# Side-chain swaps in an antibody Fv against a bacterial XRE family regulator

The starting design was an antibody Fv, modelled with its heavy- and light-chain loops against helices and connecting loops of a bacterial XRE family transcriptional regulator. All structures and binding outcomes here were computed, and none was measured.

Target: MSEAPSPVKAARGRAGLRQADLAAAVGVSRQTVVSMERGDYAPSVHLAIRIARALDSSVEELFPLPEEQ

Starting design: VH: QVQLLESGGKLVKPGGSLRLSCAASGFTFSSFRMIWIRQAPGKGLEWISYISRSGDLIIYADSLMGRFTISRDNAKNSLYLQMNSLRTEDTAVYYCARTMPDIPGIPVDGYALEHWGQGTLVTVSS VL: DIVMTQSPLSLPVTPGEPASISCRSSQSLLYDNRYNSLEWYLQKPGQSPQLLIYLASKRASGVPDRFSGSGSGTDFTLKISRVEAEDAGVYYCMQSRLFPHTFGGGTKVEIK

In silico complex, binder last:
Amino acid sequence: MSEAPSPVKAARGRAGLRQADLAAAVGVSRQTVVSMERGDYAPSVHLAIRIARALDSSVEELFPLPEEQ
Amino acid sequence: QVQLLESGGKLVKPGGSLRLSCAASGFTFSSFRMIWIRQAPGKGLEWISYISRSGDLIIYADSLMGRFTISRDNAKNSLYLQMNSLRTEDTAVYYCARTMPDIPGIPVDGYALEHWGQGTLVTVSS
Amino acid sequence: DIVMTQSPLSLPVTPGEPASISCRSSQSLLYDNRYNSLEWYLQKPGQSPQLLIYLASKRASGVPDRFSGSGSGTDFTLKISRVEAEDAGVYYCMQSRLFPHTFGGGTKVEIK
């Protein structure tokens, strides 16, 4: 059982960005980016929008609702 | 037809400041990532700065040491480079370039420099 | 930063003969085990650079098929099957895998 990277981590990886570069662009610490990519941190709506703009993506792609049973 | 036209290059003294502009036409400017590249006389190409479509992600080459600021005005189809604390080693032709669009079905962002302007010469000399 | 190393620095070529240019990166440019974020550019004398190859091997629009790119990971090659006079200029590789993006030092192709 391998864990797929979070959508944010995948998008950052496609762009070739360091966590520190993303953090600087959206005004948070690198540790906040690390926690968010692990799933330990849910961003505010405004932070999610800034991340999506920085990664040329959308909030829905980066922060999808959890699948339901 | 895609066109990119740099302007603002001129002779400045060390320690001075200068703002370059890049006027874009023939495409939807706000839909494209933009990059500044420079070339010192007789030397190779140097990647210097990147700005995302919305302007929310900005990356600089480490060699700039915080002296340059890239920006864009999507309403005016214009890209800018503000250069401060200029040094003689900043003497170069400065190009703006438009990236190619992302390719459907290929999961990498498009950063190939598909269109280049003609360049504008900045000379930093006493 | 990823260092890009080109060889040779200068390449005199007789018209009609093949040419081969090498580009090596200090880190792998491979993404998703399939895609190499490596571009080739030509700067003809007195002109702005123009894109030749992207994703290591795909020709940009309008580029003649005598130009081909190959390689993966850290080793890349640009080949010109039959050099023409208009191919003279300086060839640059660039990696776009990791920010900041970086150019190679260039290879000057001279027609002789």
């Amino acid at each position: 059982m391998s864990e797929a990277p979070s959508p944010v981590k995948a998008a950052r990886g496609r762009a070739g960005l360091r966590q520190a570069d993303l953090a600087a662009a959206v005004g948070v610490s690198r540790q906040t980016v690390v926690s968010m990519e692990r799933g330990d941190y849910a961003p505010s709506v405004h932070l999610a929008i800034r991340i999506a703009r920085a990664l040329d993506s959308s909030v829905e792609e980066l922060f999808p609702l959890p699948e339901e049973q | 037809q895609v066109q990119l036209l740099e302007s603002g290059g001129k002779l400045v003294k060390p320690g001075g400041s200068l703002r370059l502009s890049c006027a874009a036409s023939g495409f939807t400017f706000s839909s494209f990532r933009m990059i500044w590249i420079r070339q010192a006389p007789g030397k190779g190409l140097e990647w210097i700065s990147y700005i995302s479509r919305s302007g929310d992600l900005i990356i600089y080459a480490d060699s700039l040491m915080g002296r340059f600021t890239i920006s864009r005005d999507n309403a005016k189809n214009s890209l800018y480079l503000q250069m401060n604390s200029l040094r003689t080693e900043d003497t170069a032709v400065y190009y703006c370039a438009r990236t190619m669009p992302d390719i459907p079905g290929i999961p990498v962002d498009g950063y190939a420099l598909e269109h280049w302007g003609q360049g504008t010469l900045v000379t930093v000399s006493s | 930063d990823i260092v890009m190393t080109q060889s040779p620095l200068s390449l005199p070529v007789t018209p009609g003969e093949p040419a081969s240019i090498s580009c090596r990166s200090s880190q792998s440019l491979l993404y998703d085990n399939r895609y190499n974020s490596l571009e080739w550019y030509l700067q003809k004398p007195g002109q702005s650079p123009q894109l030749l190859i992207y994703l290591a091997s795909k020709r940009a629009s309008g580029v003649p098929d005598r130009f081909s790119g190959s390689g993966s990971g850290t080793d890349f090659t640009l080949k010109i099957s039959r050099v023409e006079a208009e191919d003279a200029g300086v060839y640059y590789c660039m990696q776009s895998r990791l920010f900041p993006h970086t150019f190679g030092g260039g290879t000057k192709v001279e027609i002789k």

Residues are numbered sequentially along each chain, not by an antibody scheme. Heavy-chain Arg33 and Arg53 formed salt bridges with target Asp56, while CDR-H2 lay across target Leu17, Asp21, Arg53 and Ala54. CDR-H3 and the light chain met target Gly13 to Leu17, where a helix ends in a loop. This design served as the first lead.

## 1. Heavy-chain Ser52→Asp and Ile59→Asn

In CDR-H2, Ser52 grazed target Arg53, Ala54 and Asp56, and Ile59 rested on target Leu17 and Asp21. The variant was dropped, with far weaker predicted binding. It could not be placed reliably on the target. Charge repulsion from target Asp56 or lost nonpolar packing could have been responsible.

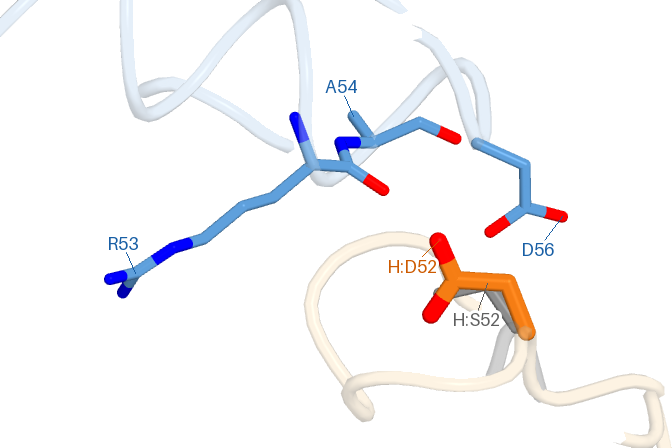
Heavy-chain Ser52→Asp, overlaid on the earlier design's pose near target Arg53, Ala54 and Asp56, with the old side chain gray, the new one orange and target residues blue. Each close-up shows one of several predicted models, with close polar atoms joined by dashes; the description keeps to bonds found in a majority of the models.

## 2. Heavy-chain Tyr50→Arg

Tyr50, in CDR-H2, made only marginal contact with target Asp56. The modelled interaction lost much of its strength against the current lead, and the swap was discarded. No dependable binding position emerged, although arginine could in principle pair with aspartate. The contacts left the loss unexplained.

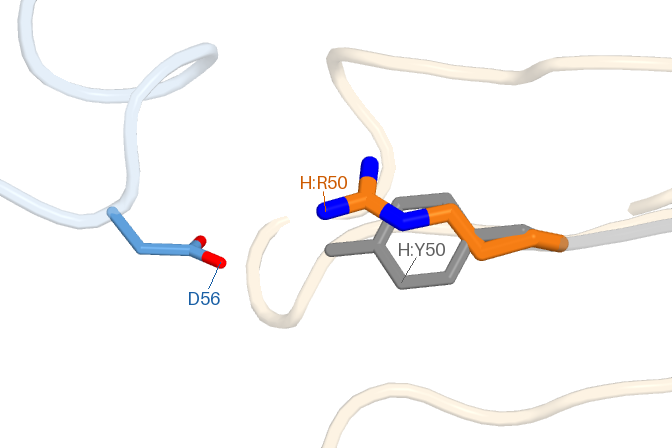
Heavy-chain Tyr50→Arg with target Asp56.

## 3. Heavy-chain Ser52→Asn

Ser52 lay at the edge of contact with target Arg53, Ala54 and Asp56. For this binder, the swap was predicted to help binding, and the variant became the current lead. Asn52 hydrogen-bonded to the backbone of target Arg53 and Ala54, and both bonded to and packed against target Asp56. Its amide probably reached polar groups at this helix end that serine was too short to engage. CDR-H3 also gained backbone hydrogen bonds to target Arg14 and Ala15.

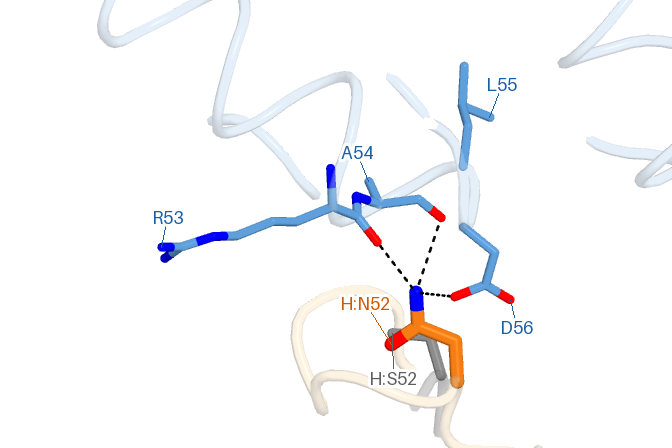
Heavy-chain Ser52→Asn with target Arg53, Ala54, Leu55 and Asp56.

## 4. Heavy-chain Asn52→Asp

Asn52 was bonded to target Arg53, Ala54 and Asp56. With this swap, the target was expected to be held far more weakly, so asparagine stayed. Asp52 only brushed target Arg53, and neighboring CDR-H2 contacts fell away. Aspartate matches asparagine in size, but it cannot donate hydrogen bonds to backbone carbonyls, and it probably repelled target Asp56.

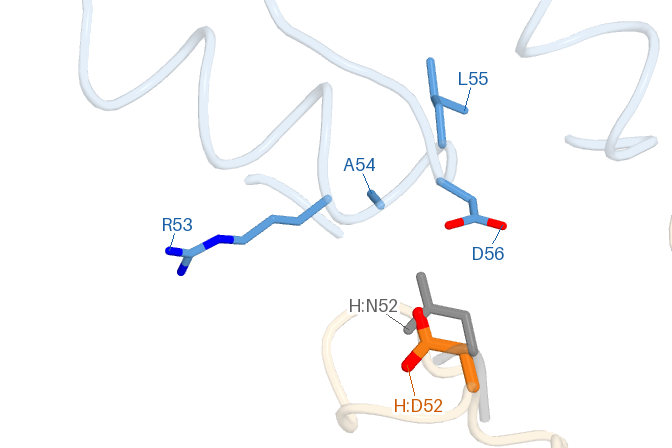
Heavy-chain Asn52→Asp with target Arg53, Ala54, Leu55 and Asp56.

## 5. Heavy-chain Pro107→Arg and light-chain Phe99→Met

Pro107, in CDR-H3, scarcely reached target Arg14. Phe99, in CDR-L3, packed against target Leu17 and shared a backbone hydrogen bond with target Gly16. The variant was a keeper, predicted to bind better, and became the current lead. Arg107 formed a salt bridge with target Glu61, despite lying near the positive target Arg14, while Met99 preserved the phenylalanine's contacts. The new bridge may have outweighed the loss of CDR-H3's recently gained hydrogen bonds, but neither swap was tested alone.

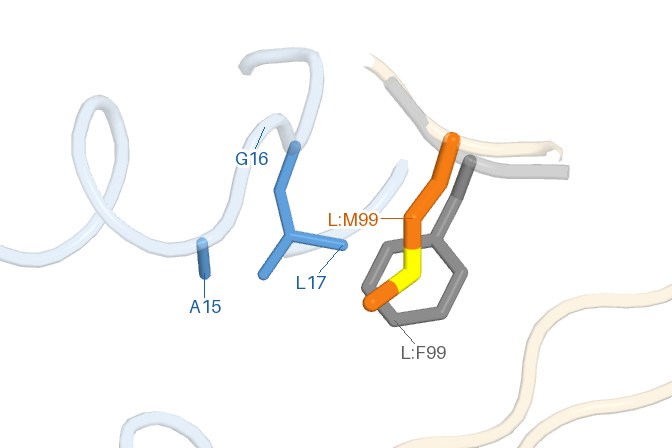
Light-chain Phe99→Met with target Ala15, Gly16 and Leu17.

## 6. Light-chain Leu98→Met

Leu98, in CDR-L3, lay against target Gly16. The predicted interaction kept roughly the strength of the current lead, which was retained. Met98 made the same contact, suggesting that either nonpolar side chain could cover this glycine.

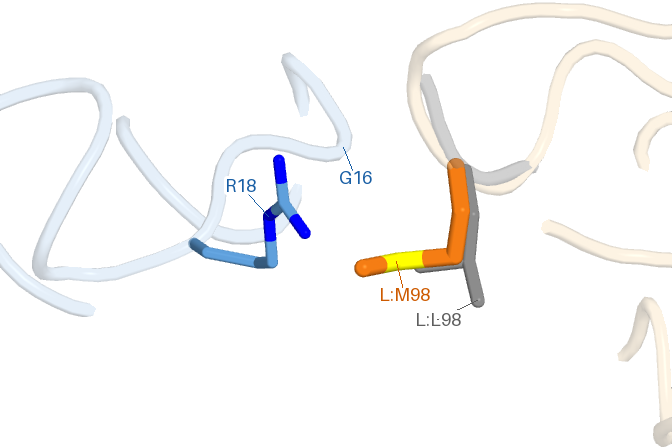
Light-chain Leu98→Met with target Gly16 and Arg18.

## 7. Heavy-chain Asn52→Gln

Asn52 linked the backbone of target Arg53 and Ala54 with target Asp56. The swap was predicted to hinder binding severely and was not kept. Gln52 retained only the bond to target Arg53, and heavy-chain Arg53 lost its backbone bond to target Asp56. The extra methylene probably pushed the amide out of register.

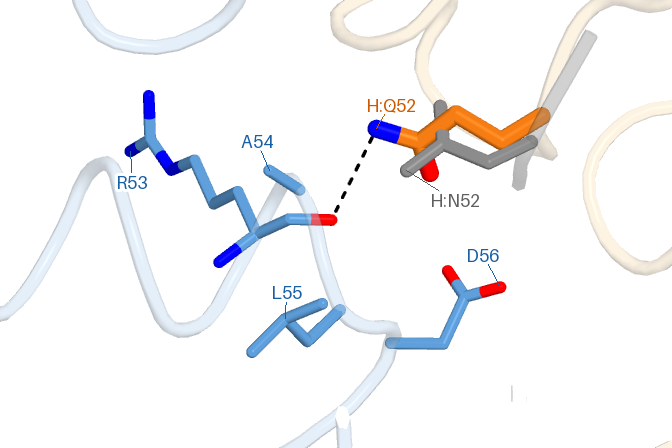
Heavy-chain Asn52→Gln with target Arg53, Ala54, Leu55 and Asp56.

## 8. Heavy-chain Asn52→Ser and Asp109→Leu

Asn52 supplied the bonds around target Asp56, and Asp109, in CDR-H3, formed a salt bridge with target Arg14. With these swaps, the modelled hold on the target was weaker, and the current lead stood. Ser52 again made only glancing contact, while Leu109 packed against target Arg14 and Ala15 without the bridge. The earlier advantage of asparagine over serine suggested that the reversion contributed, leaving leucine's effect uncertain.

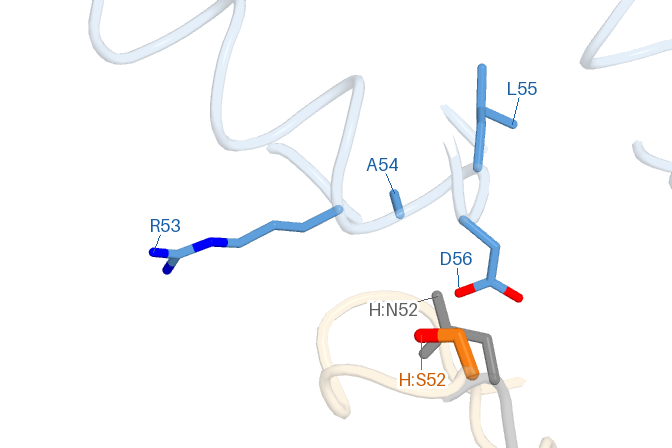
Heavy-chain Asn52→Ser with target Arg53, Ala54, Leu55 and Asp56.

## 9. Heavy-chain Ile59→Ala and Asp109→Thr

Ile59 covered target Leu17 and Asp21, and Asp109 paired with target Arg14. The variant was dropped, as its predicted binding was much worse. Ala59 made no lasting contact, and Thr109 exchanged the salt bridge for hydrogen bonds to the target Arg14 backbone. Light-chain Met99 also lost its bond to target Gly16. Reduced packing, the missing charge pair or both may have caused the decline.

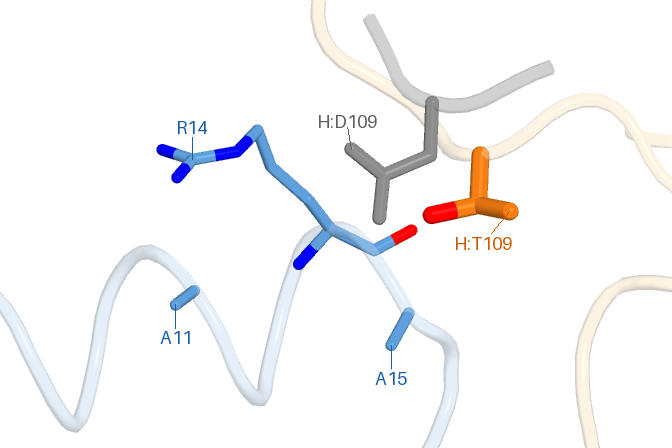
Heavy-chain Asp109→Thr with target Ala11, Arg14 and Ala15.

## 10. Heavy-chain Tyr111→Phe and light-chain Tyr31→Arg

Tyr111, in CDR-H3, rested on target Ala15, and Tyr31, in CDR-L1, on target Arg14. The computed interaction was about as strong as that of the current lead, and neither swap was carried forward. Phe111 kept its packing, suggesting that the hydroxyl was dispensable. Arg31 added a bond to the target Arg14 backbone, perhaps offset by the loss of light-chain Arg97's bond to target Gly13.

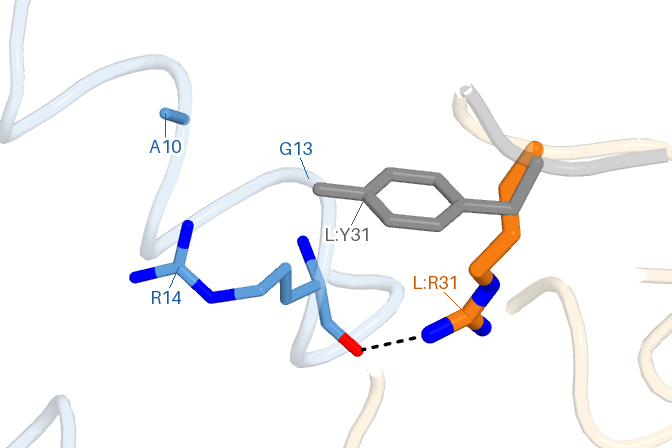
Light-chain Tyr31→Arg with target Ala10, Gly13 and Arg14.

## 11. Heavy-chain Asp56→Trp and Leu57→Phe

In CDR-H2, Asp56 skimmed target Ala25, Arg53 and Ala54, while Leu57 packed against target Leu17, Ala25 and Ala54. Together the swaps were predicted to hinder binding greatly, and both were discarded. Trp56 lay against target Arg53, and Phe57 kept the leucine's partners. However, heavy-chain Asn52 lost its bond to target Ala54, and heavy-chain Ile59 came off target Leu17. The added aromatic bulk may have displaced the loop.

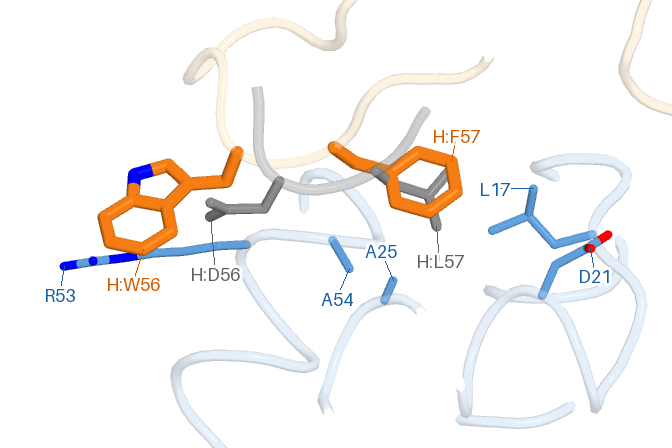
Heavy-chain Leu57→Phe and Asp56→Trp with target Leu17, Asp21, Ala25, Arg53 and Ala54.

## 12. Heavy-chain Asp56→Ile and light-chain Tyr31→Ser

Heavy-chain Asp56 sat loosely beside target Ala25, Arg53 and Ala54, and light-chain Tyr31 leaned on target Arg14. With these swaps, the target was expected to be held more tightly, and the variant became the current lead. Ile56 packed against the residues that aspartate had only skimmed, while Ser31 made no persistent contact. A moderately sized nonpolar side chain plausibly suited this alanine-rich patch, although the pairing prevented assigning the gain to isoleucine alone.

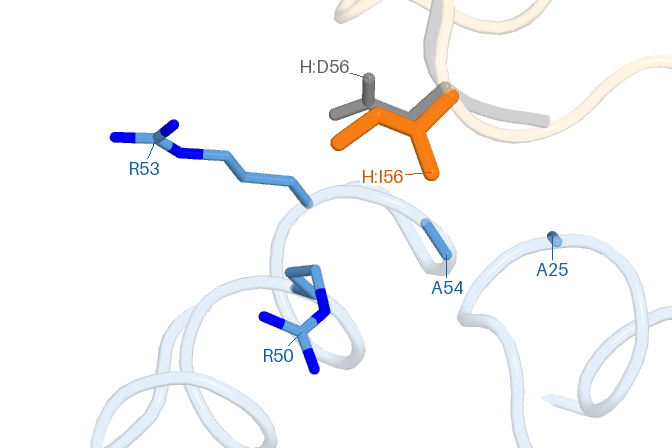
Heavy-chain Asp56→Ile with target Ala25, Arg50, Arg53 and Ala54.

## 13. Heavy-chain Tyr50→Arg and Ser54→Asp

Tyr50 lightly touched target Asp56, and Ser54, also in CDR-H2, packed against target Arg53 and bonded to its backbone. The variant was dropped, with much poorer predicted binding. Arg50 formed no salt bridge, and Asp54 kept the packing but lost the hydrogen bond. Heavy-chain Asp109 also lost its bridge to target Arg14. Because Tyr50→Arg had fared badly alone, the cost of Asp54 remained unclear.

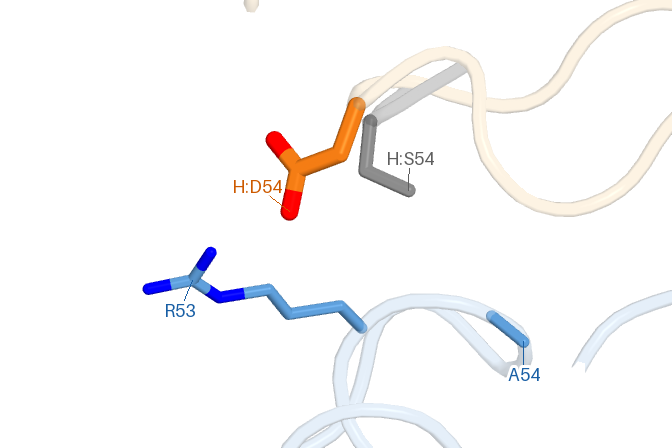
Heavy-chain Ser54→Asp with target Arg53 and Ala54.

## 14. Heavy-chain Asn52→Asp

In the current lead, Asn52 still bonded to target Arg53, Ala54 and Asp56. The modelled interaction lost considerable strength, and the swap was again rejected. Asp52 barely reached the target, and the hydrogen bonds of heavy-chain Arg53 and Ser54 disappeared. This supported the inference that the loop depended on a neutral donor at position 52.

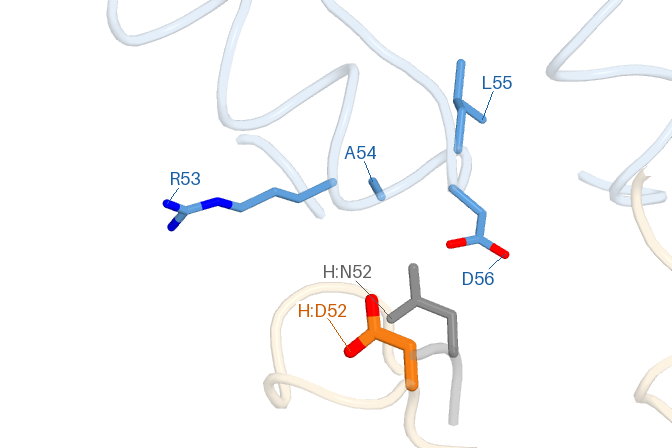
Heavy-chain Asn52→Asp with target Arg53, Ala54, Leu55 and Asp56.

## 15. Heavy-chain Ser54→Thr and Arg107→Tyr

Ser54 bonded to the target Arg53 backbone, and Arg107 bridged to target Glu61 while lying near target Arg14. The pair was predicted to be roughly binding-neutral and was not adopted. Thr54 preserved the serine's contacts, whereas Tyr107 only grazed target Arg14. Losing the salt bridge may have been balanced by relief of repulsion between the arginines.

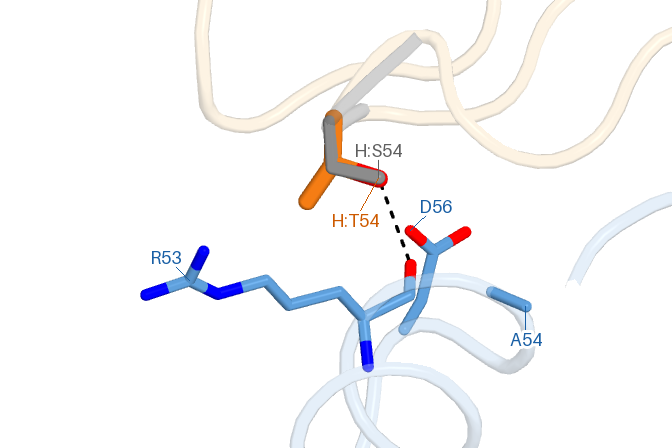
Heavy-chain Ser54→Thr with target Arg53, Ala54 and Asp56.

## The final design

Candidate 12 was the best overall, with a confidently modelled interface and far better predicted binding than the start. It carried heavy-chain Ser52→Asn, Asp56→Ile and Pro107→Arg, and light-chain Tyr31→Ser and Phe99→Met.

Final design: VH: QVQLLESGGKLVKPGGSLRLSCAASGFTFSSFRMIWIRQAPGKGLEWISYINRSGILIIYADSLMGRFTISRDNAKNSLYLQMNSLRTEDTAVYYCARTMPDIPGIRVDGYALEHWGQGTLVTVSS VL: DIVMTQSPLSLPVTPGEPASISCRSSQSLLSDNRYNSLEWYLQKPGQSPQLLIYLASKRASGVPDRFSGSGSGTDFTLKISRVEAEDAGVYYCMQSRLMPHTFGGGTKVEIK

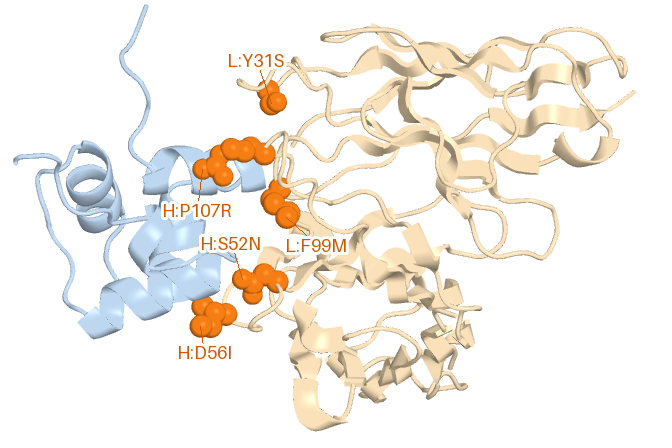
The final complex, with the target pale blue, the binder pale orange and side chains that differ from the start as orange spheres.

## What the target wants from a binder

The predictions most clearly favored asparagine at heavy-chain 52, bonding to target Asp56 and the preceding helix end. Aspartate, glutamine and serine all did worse. Heavy-chain Arg33 and Arg53 also engaged target Asp56, and a small hydroxyl side chain at heavy-chain 54 bonded to the target Arg53 backbone.

On evidence from paired swaps, the predictions also favored aliphatic side chains at heavy-chain 56, 57 and 59, covering target Leu17, Ala25 and Ala54, and aspartate at heavy-chain 109 opposite target Arg14. Light-chain 98 and 99 covered target Gly16 and Leu17 with nonpolar side chains. Heavy-chain 107 and 111 and light-chain 31 appeared more tolerant.

The predictions argued against arginine at heavy-chain 50 and negative charge at 52. Less conclusively, they disfavored aromatics at both 56 and 57 and a small or polar residue at 59.